# Side-chain changes in a minibinder against a TonB C-terminal domain

A glutamate at the very end of the target chain marked one edge of the binding site, just beyond a strand rich in hydrophobic residues that lay beside a helix. The target was a TonB C-terminal domain-containing protein from Chryseobacterium, and the binder was a 69-residue miniprotein. All structures and binding effects described here, however plausible, were computed rather than measured.

Target sequence: MMIKGLRLLMILMFSFVFSQEERIQAQIDKPQREISKDSIYTMTEQGAEFPGGLDKFRQEFSKNFDISVIKGKGLFSCELTFVILENGQIINVEAKGNDRSFNAEAIRALNSMKNKVWKPGKINGEPVKSRYKIPFKINFE

Starting binder sequence: EPPRARVRVRVGSRRYEFSVPASALLAIRFRKGERKLEFIFFDPEDNALFIHVVEAEPDDEVEVEVEVE

This is the structural model for those sequences.
Amino acid sequence: MMIKGLRLLMILMFSFVFSQEERIQAQIDKPQREISKDSIYTMTEQGAEFPGGLDKFRQEFSKNFDISVIKGKGLFSCELTFVILENGQIINVEAKGNDRSFNAEAIRALNSMKNKVWKPGKINGEPVKSRYKIPFKINFE
Amino acid sequence: EPPRARVRVRVGSRRYEFSVPASALLAIRFRKGERKLEFIFFDPEDNALFIHVVEAEPDDEVEVEVEVE
């Protein structure tokens, strides 16, 4: 008689523990609707970061840019854009400006840096795709 | 009110002067094979990477002076 009561109590306590665990897990697993894996963000809570920082990125890009392909004096400019993936790789390098040779070299120079792995941008601690836009100008005296 | 850097450059008989925020001057580079002196700036107003290029002839003396105020 006591053995049957003890087994029933153990089953009820075990079921109660499972119910509490499932309820807690469901609250933890509630969907976070602030982030989409397919979205590309221009503003993030933590910005993407080049190894050594954005100033190092700017210096390395400028070093890789072959100024000898540009003929003439004065101001050349483009808007350089690219996407930094969740894994820190870059894709979709574009340059928009008025000089085709300048734009093409900007694209080549940035693509030559694709082996560098960025720290991705983050929202709520989650890596996201982020878009960078960098105006780029050279003045030849 | 960030501090500014005054960059004075003499290339042979030519002189150039730039005044930029001190944190905006990223590098000064000479490309020996192309005889070009490069000044690399980050312009915070436009969020832009800006390079100023000055040619140097083989016999040009080059002086660069940077003063932070």

In the starting model, the binder's fifth strand paired with the target through backbone hydrogen bonds from L49, I51 and V53 to target P135, K137, N139 and E141. Its third and fourth strands covered the largely helical stretch from target D55 to S68. Each variant was compared with the template, meaning the best design up to that point.

## L26->R, D46->E and L49->K

Predicted engagement of the target waned sharply with L26->R, D46->E and L49->K. Binder L49 had nestled against target R58, F61 and F136, L26 had rested on target D55 and R58, and loop residue D46 had grazed target P135. No reliable bound arrangement emerged. Lysine probably suited the aromatic, positively charged surroundings of position 49 poorly, although the changes were not separated.

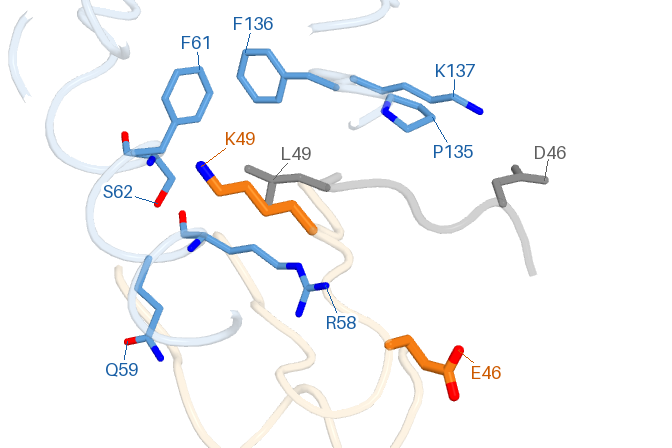
L49->K and D46->E overlaid on the template's pose near target R58, F61 and F136, with old side chains gray, new ones orange and target residues blue. Only one of the repeated predictions is pictured each time, with dashes for its possible hydrogen bonds; a bond that most other predictions lack is treated as absent in the text.

## F42->L

Adding F42->L was predicted to make binding much weaker. On the binder's fourth strand, F42 had lain against target R58, and with leucine the binder could not be placed confidently. A flat ring may have supported the arginine better than a smaller, branched side chain.

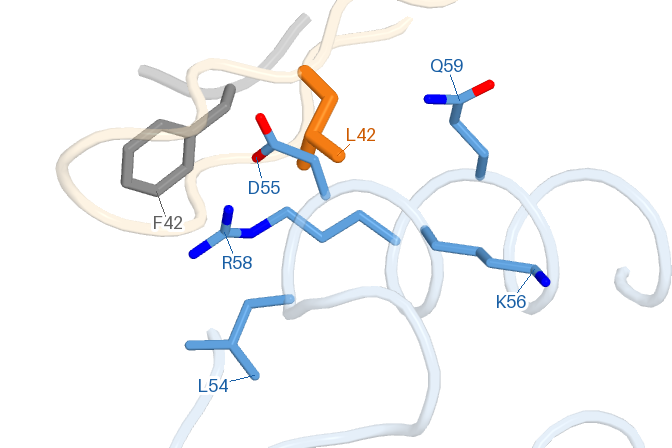
F42->L overlaid on the template's pose, beside target D55, R58 and Q59.

## L26->K, E38->P and I51->V

Together, L26->K, E38->P and I51->V appeared highly detrimental to modelled binding. Binder L26 had met the target helix, E38 had brushed target I67, and I51 had fitted among target S62, F136 and I138. The new complex was uncertain. Proline, lacking a backbone NH, could have disrupted the fourth strand, while valine offered less hydrophobic surface.

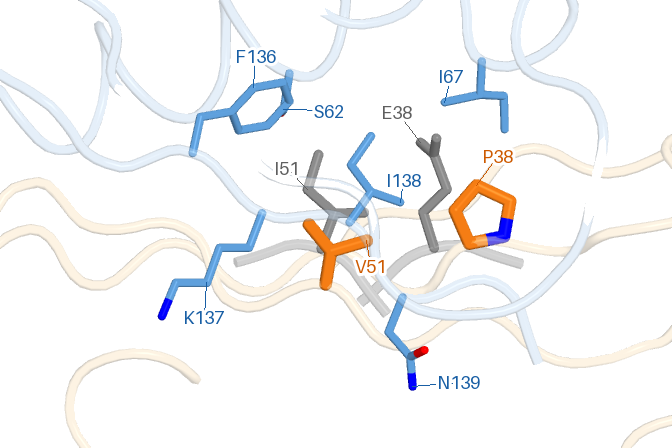
I51->V and E38->P superimposed on the template's pose, with target S62, I67, F136 and I138.

## L26->S, D46->W and V53->W

For the variant with L26->S, D46->W and V53->W, predicted affinity fell far below the template's. Binder V53 had touched target F140 within the strand pairing, where tryptophan may have been too bulky. Serine could also have given up binder L26's packing against target D55 and R58. Without a dependable complex, neither effect could be distinguished from that of the loop change at 46.

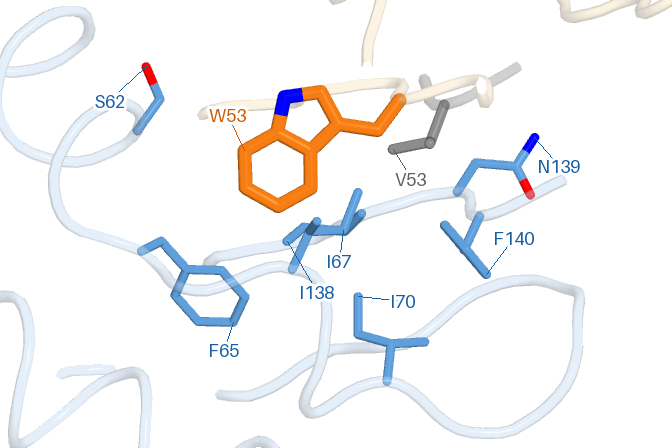
V53->W among target F65, I67, I138 and F140.

## R29->I, E34->Q and L49->P

When R29->I, E34->Q and L49->P were applied, association with the target was expected to weaken greatly. Binder R29 and E34 had hydrogen-bonded to target S62 and S68, respectively. No convincing pose remained. Isoleucine could not replace arginine's hydrogen bond, and proline removed a backbone donor from the pairing strand, so either might have contributed.

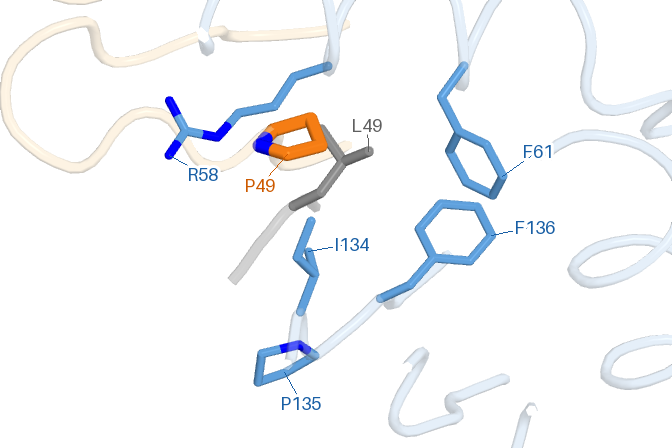
L49->P laid over the template's pose, near target F61, P135 and F136.

## I51->S

Given I51->S, computed binding dropped steeply. The binder lost its well-defined placement, probably because small, polar serine could not cover target F136 and I138 as isoleucine had. Backbone pairing seemed to need hydrophobic support.

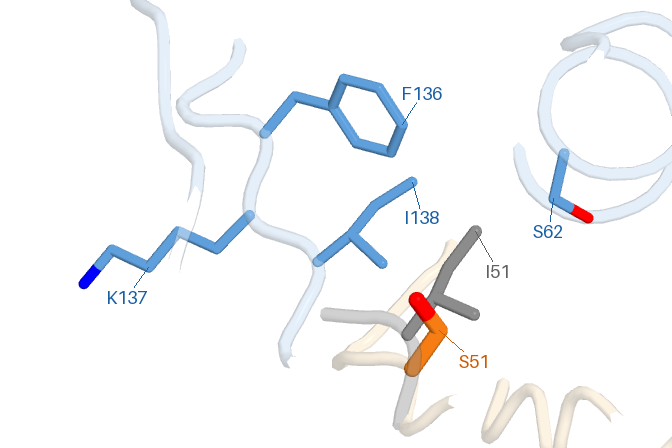
I51->S overlaid on the template's pose, facing target S62, F136 and I138.

## I51->K

Modelled engagement by the I51->K variant waned severely. Again there was no trustworthy pose. Lysine had ample length but would have brought a charge against target F136 and I138, suggesting that this position needed nonpolar character as well as size.

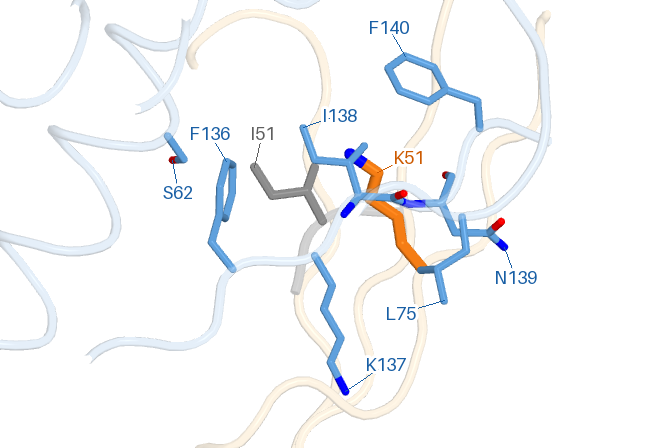
I51->K superimposed on the template's pose, near target F136, I138 and F140.

## E34->T, F50->E and E55->P

Adding E34->T, F50->E and E55->P made predicted binding little different, and the changes were not kept. Binder F50 had lain against target K137 and N139, whereas E50 formed a salt bridge with that lysine. Meanwhile, P55 lost the salt bridge to target K73, and T34 lost contact with target S68. Gains and losses may have cancelled, or each may have mattered little.

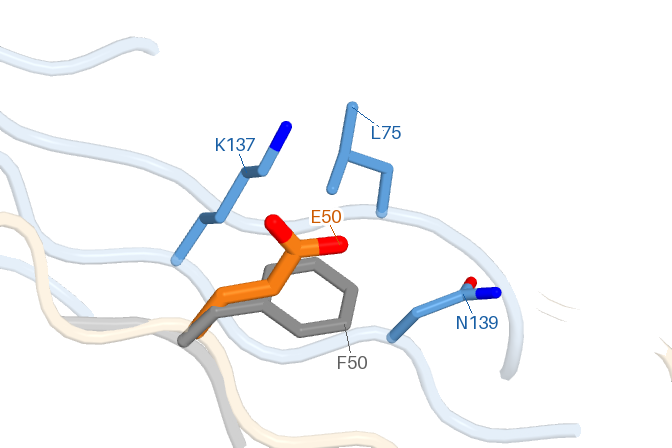
F50->E beside target K137 and N139.

## A27->P

A27->P appeared strongly detrimental to predicted binding. Binder A27 had touched target Q59 from the third strand, and the variant had no reliable pose. Proline plausibly distorted the strand that presented L26, R29 and R31 to the target.

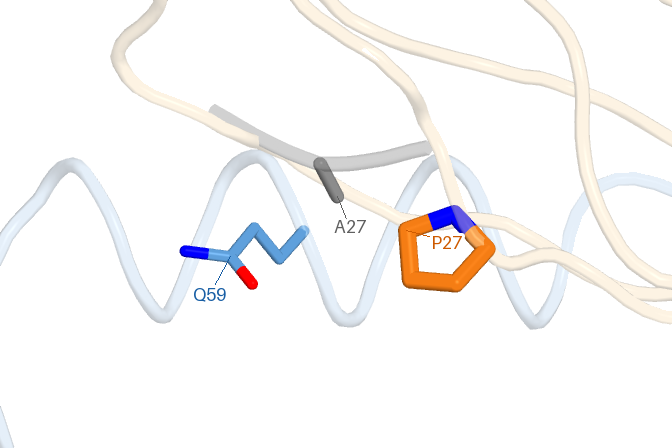
A27->P laid over the template's pose, next to target Q59.

## R31->I, D46->L and H52->R

With R31->I, D46->L and H52->R, computed affinity fell sharply relative to the template. Binder R31 had hydrogen-bonded to the backbone of target S62, K63 and F65, which an isoleucine side chain cannot do. H52 had bonded to target E141, while D46 was peripheral. Losing R31 was a plausible cause, but the changes came together and left the complex unresolved.

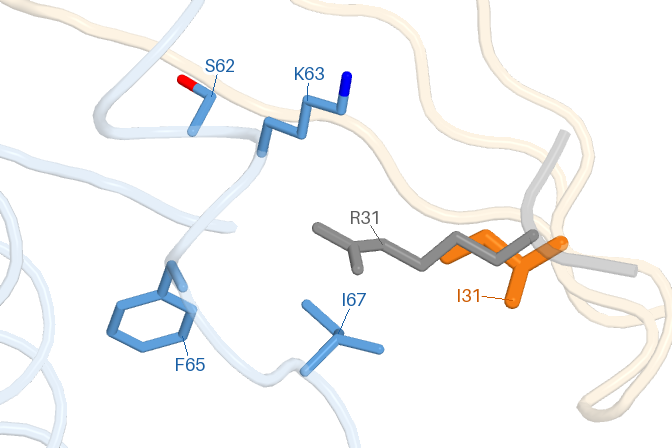
R31->I near target S62, K63, F65 and I67.

## A48->V

When A48->V was applied, the hold on the target was predicted to weaken greatly. Binder A48 had sat against target P135, near the start of the strand pairing. Branched valine may have crowded this spot, though no secure pose was available to show it.

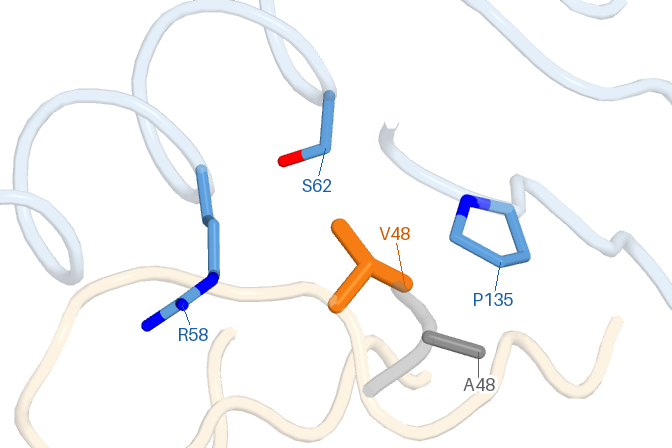
A48->V overlaid on the template's pose, with target R58, S62 and P135.

## F30->Y

Given F30->Y, predicted binding rose, and this variant became the template. The change added a hydroxyl on the binder's third strand. Neither residue touched the target steadily, so direct contacts did not explain the gain.

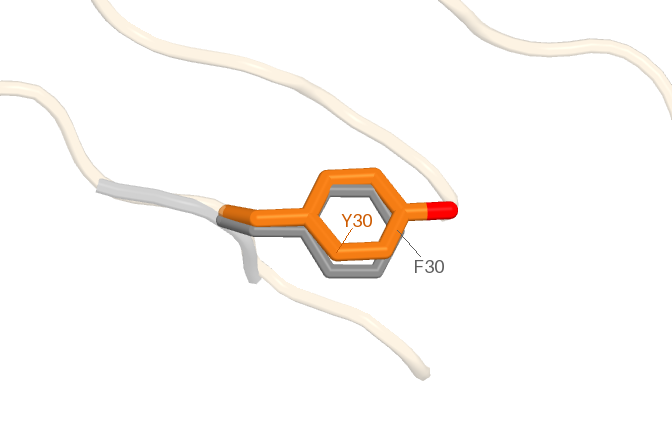
F30->Y, with no target residue near enough to be drawn.

## R29->Y, F42->W and V54->Y

Computed engagement waned with R29->Y, F42->W and V54->Y, so the template stayed. Binder Y29 still touched target K63 but lacked arginine's hydrogen bond to target S62. W42 and Y54 retained contact with target R58 and E141, respectively. Elsewhere, binder R31 lost its bond to target S62, and binder N47 lost those it had made to target R58 and K133. Added packing, including binder V53 on target I67, apparently did not compensate.

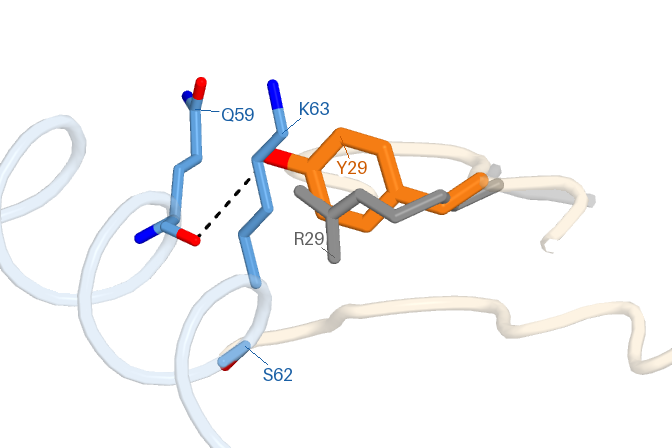
R29->Y beside target Q59, S62 and K63.

## F18->W, E34->V and N47->D

Adding F18->W, E34->V and N47->D was predicted to make binding much tighter, and all three joined Y30 in the template. On the binder's second strand, F18 had made no steady target contact, whereas W18 lay against target E141 and hydrogen-bonded to it, as an indole NH allows. In the loop, V34 removed a negative charge near target D66 and settled against target I67 and S68. Binder D47 gave up asparagine's bonds to target R58 and K133, only skimming target I134 and P135. The new contacts plausibly outweighed the losses, but no change could be credited alone.

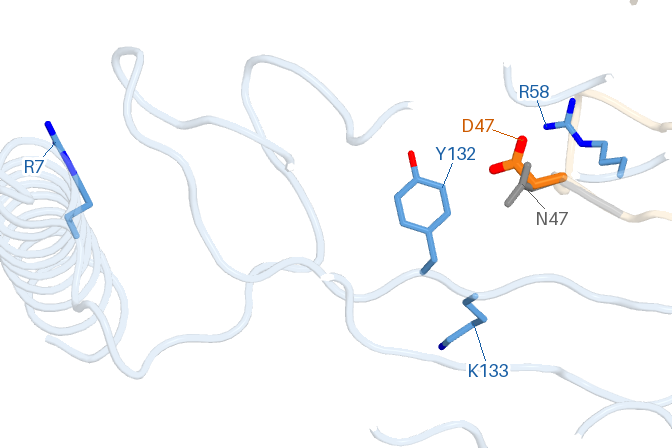
N47->D near target R58, Y132 and K133.

## F42->L, A48->G and F50->E

The combination of F42->L, A48->G and F50->E appeared detrimental to modelled binding and was not kept. Binder L42 still touched target R58, G48 traded packing on target P135 for a backbone hydrogen bond to that arginine, and E50 met target K137 without a salt bridge. Reduced nonpolar surface may have been the cost. Unlike the earlier F42->L variant, this one retained a pose, perhaps helped by the improved template.

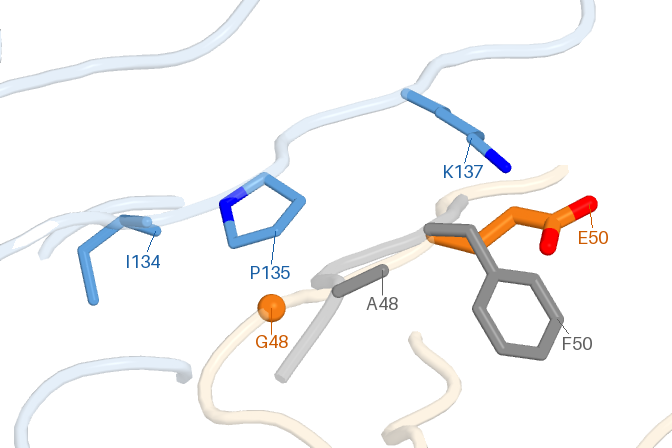
A48->G and F50->E along target I134, P135 and K137.

## W18->N

For the W18->N variant, predicted affinity fell far below the template's. Asparagine made no steady target contact, so this position lost both its packing and its hydrogen bond with target E141. Binder V34 also left target I67 and S68, although some fifth-strand contacts returned. Since asparagine can also donate hydrogen bonds, tryptophan's reach and broad ring probably mattered.

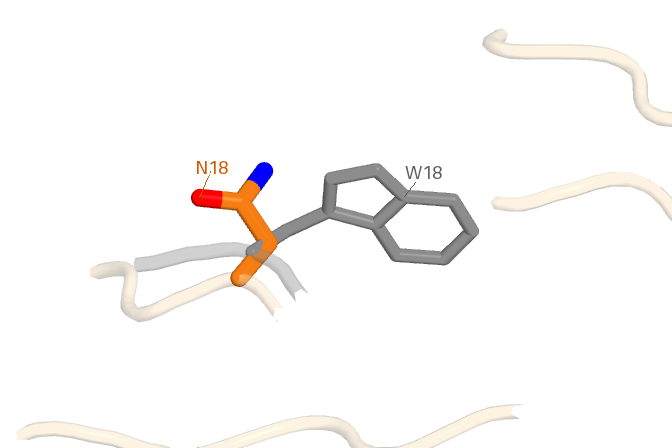
W18->N with the old binder laid onto the new pose and no target residue close enough to be drawn.

## The resulting design and the target's preferences

The best design carried F18->W, F30->Y, E34->V and N47->D. It was predicted to bind far better than the starting binder, with a confidently modelled interface.

Final binder sequence: EPPRARVRVRVGSRRYEWSVPASALLAIRYRKGVRKLEFIFFDPEDDALFIHVVEAEPDDEVEVEVEVE

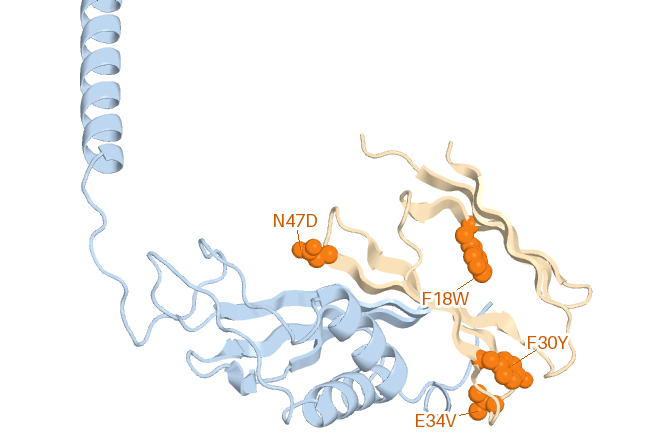
The whole final complex, with the target pale blue, the binder pale orange and side chains that differ from the start as orange spheres.

The predictions favored a binder strand paired with target P135 through E141, with a small alanine at 48 and hydrophobic L49, I51 and V53 against target F61, F136, I138 and F140. Single changes supported A48 and I51 most directly. Over the helical stretch, they favored phenylalanine at binder position 42 against target R58 and, less certainly, leucine at 26 and hydrogen-bonding arginines at 29 and 31.

At the edges, the models preferred tryptophan at binder position 18, reaching target E141. Nonpolar V34 near target I67 was supported only in combination, as was D47, while Y30 helped for reasons the contacts did not reveal. The predictions argued against polar or charged residues at binder position 51, valine at 48, smaller side chains at 18 and 42, and proline at 27 and probably at 38 and 49, although a variant with proline at 55, beyond the paired stretch, was tolerated.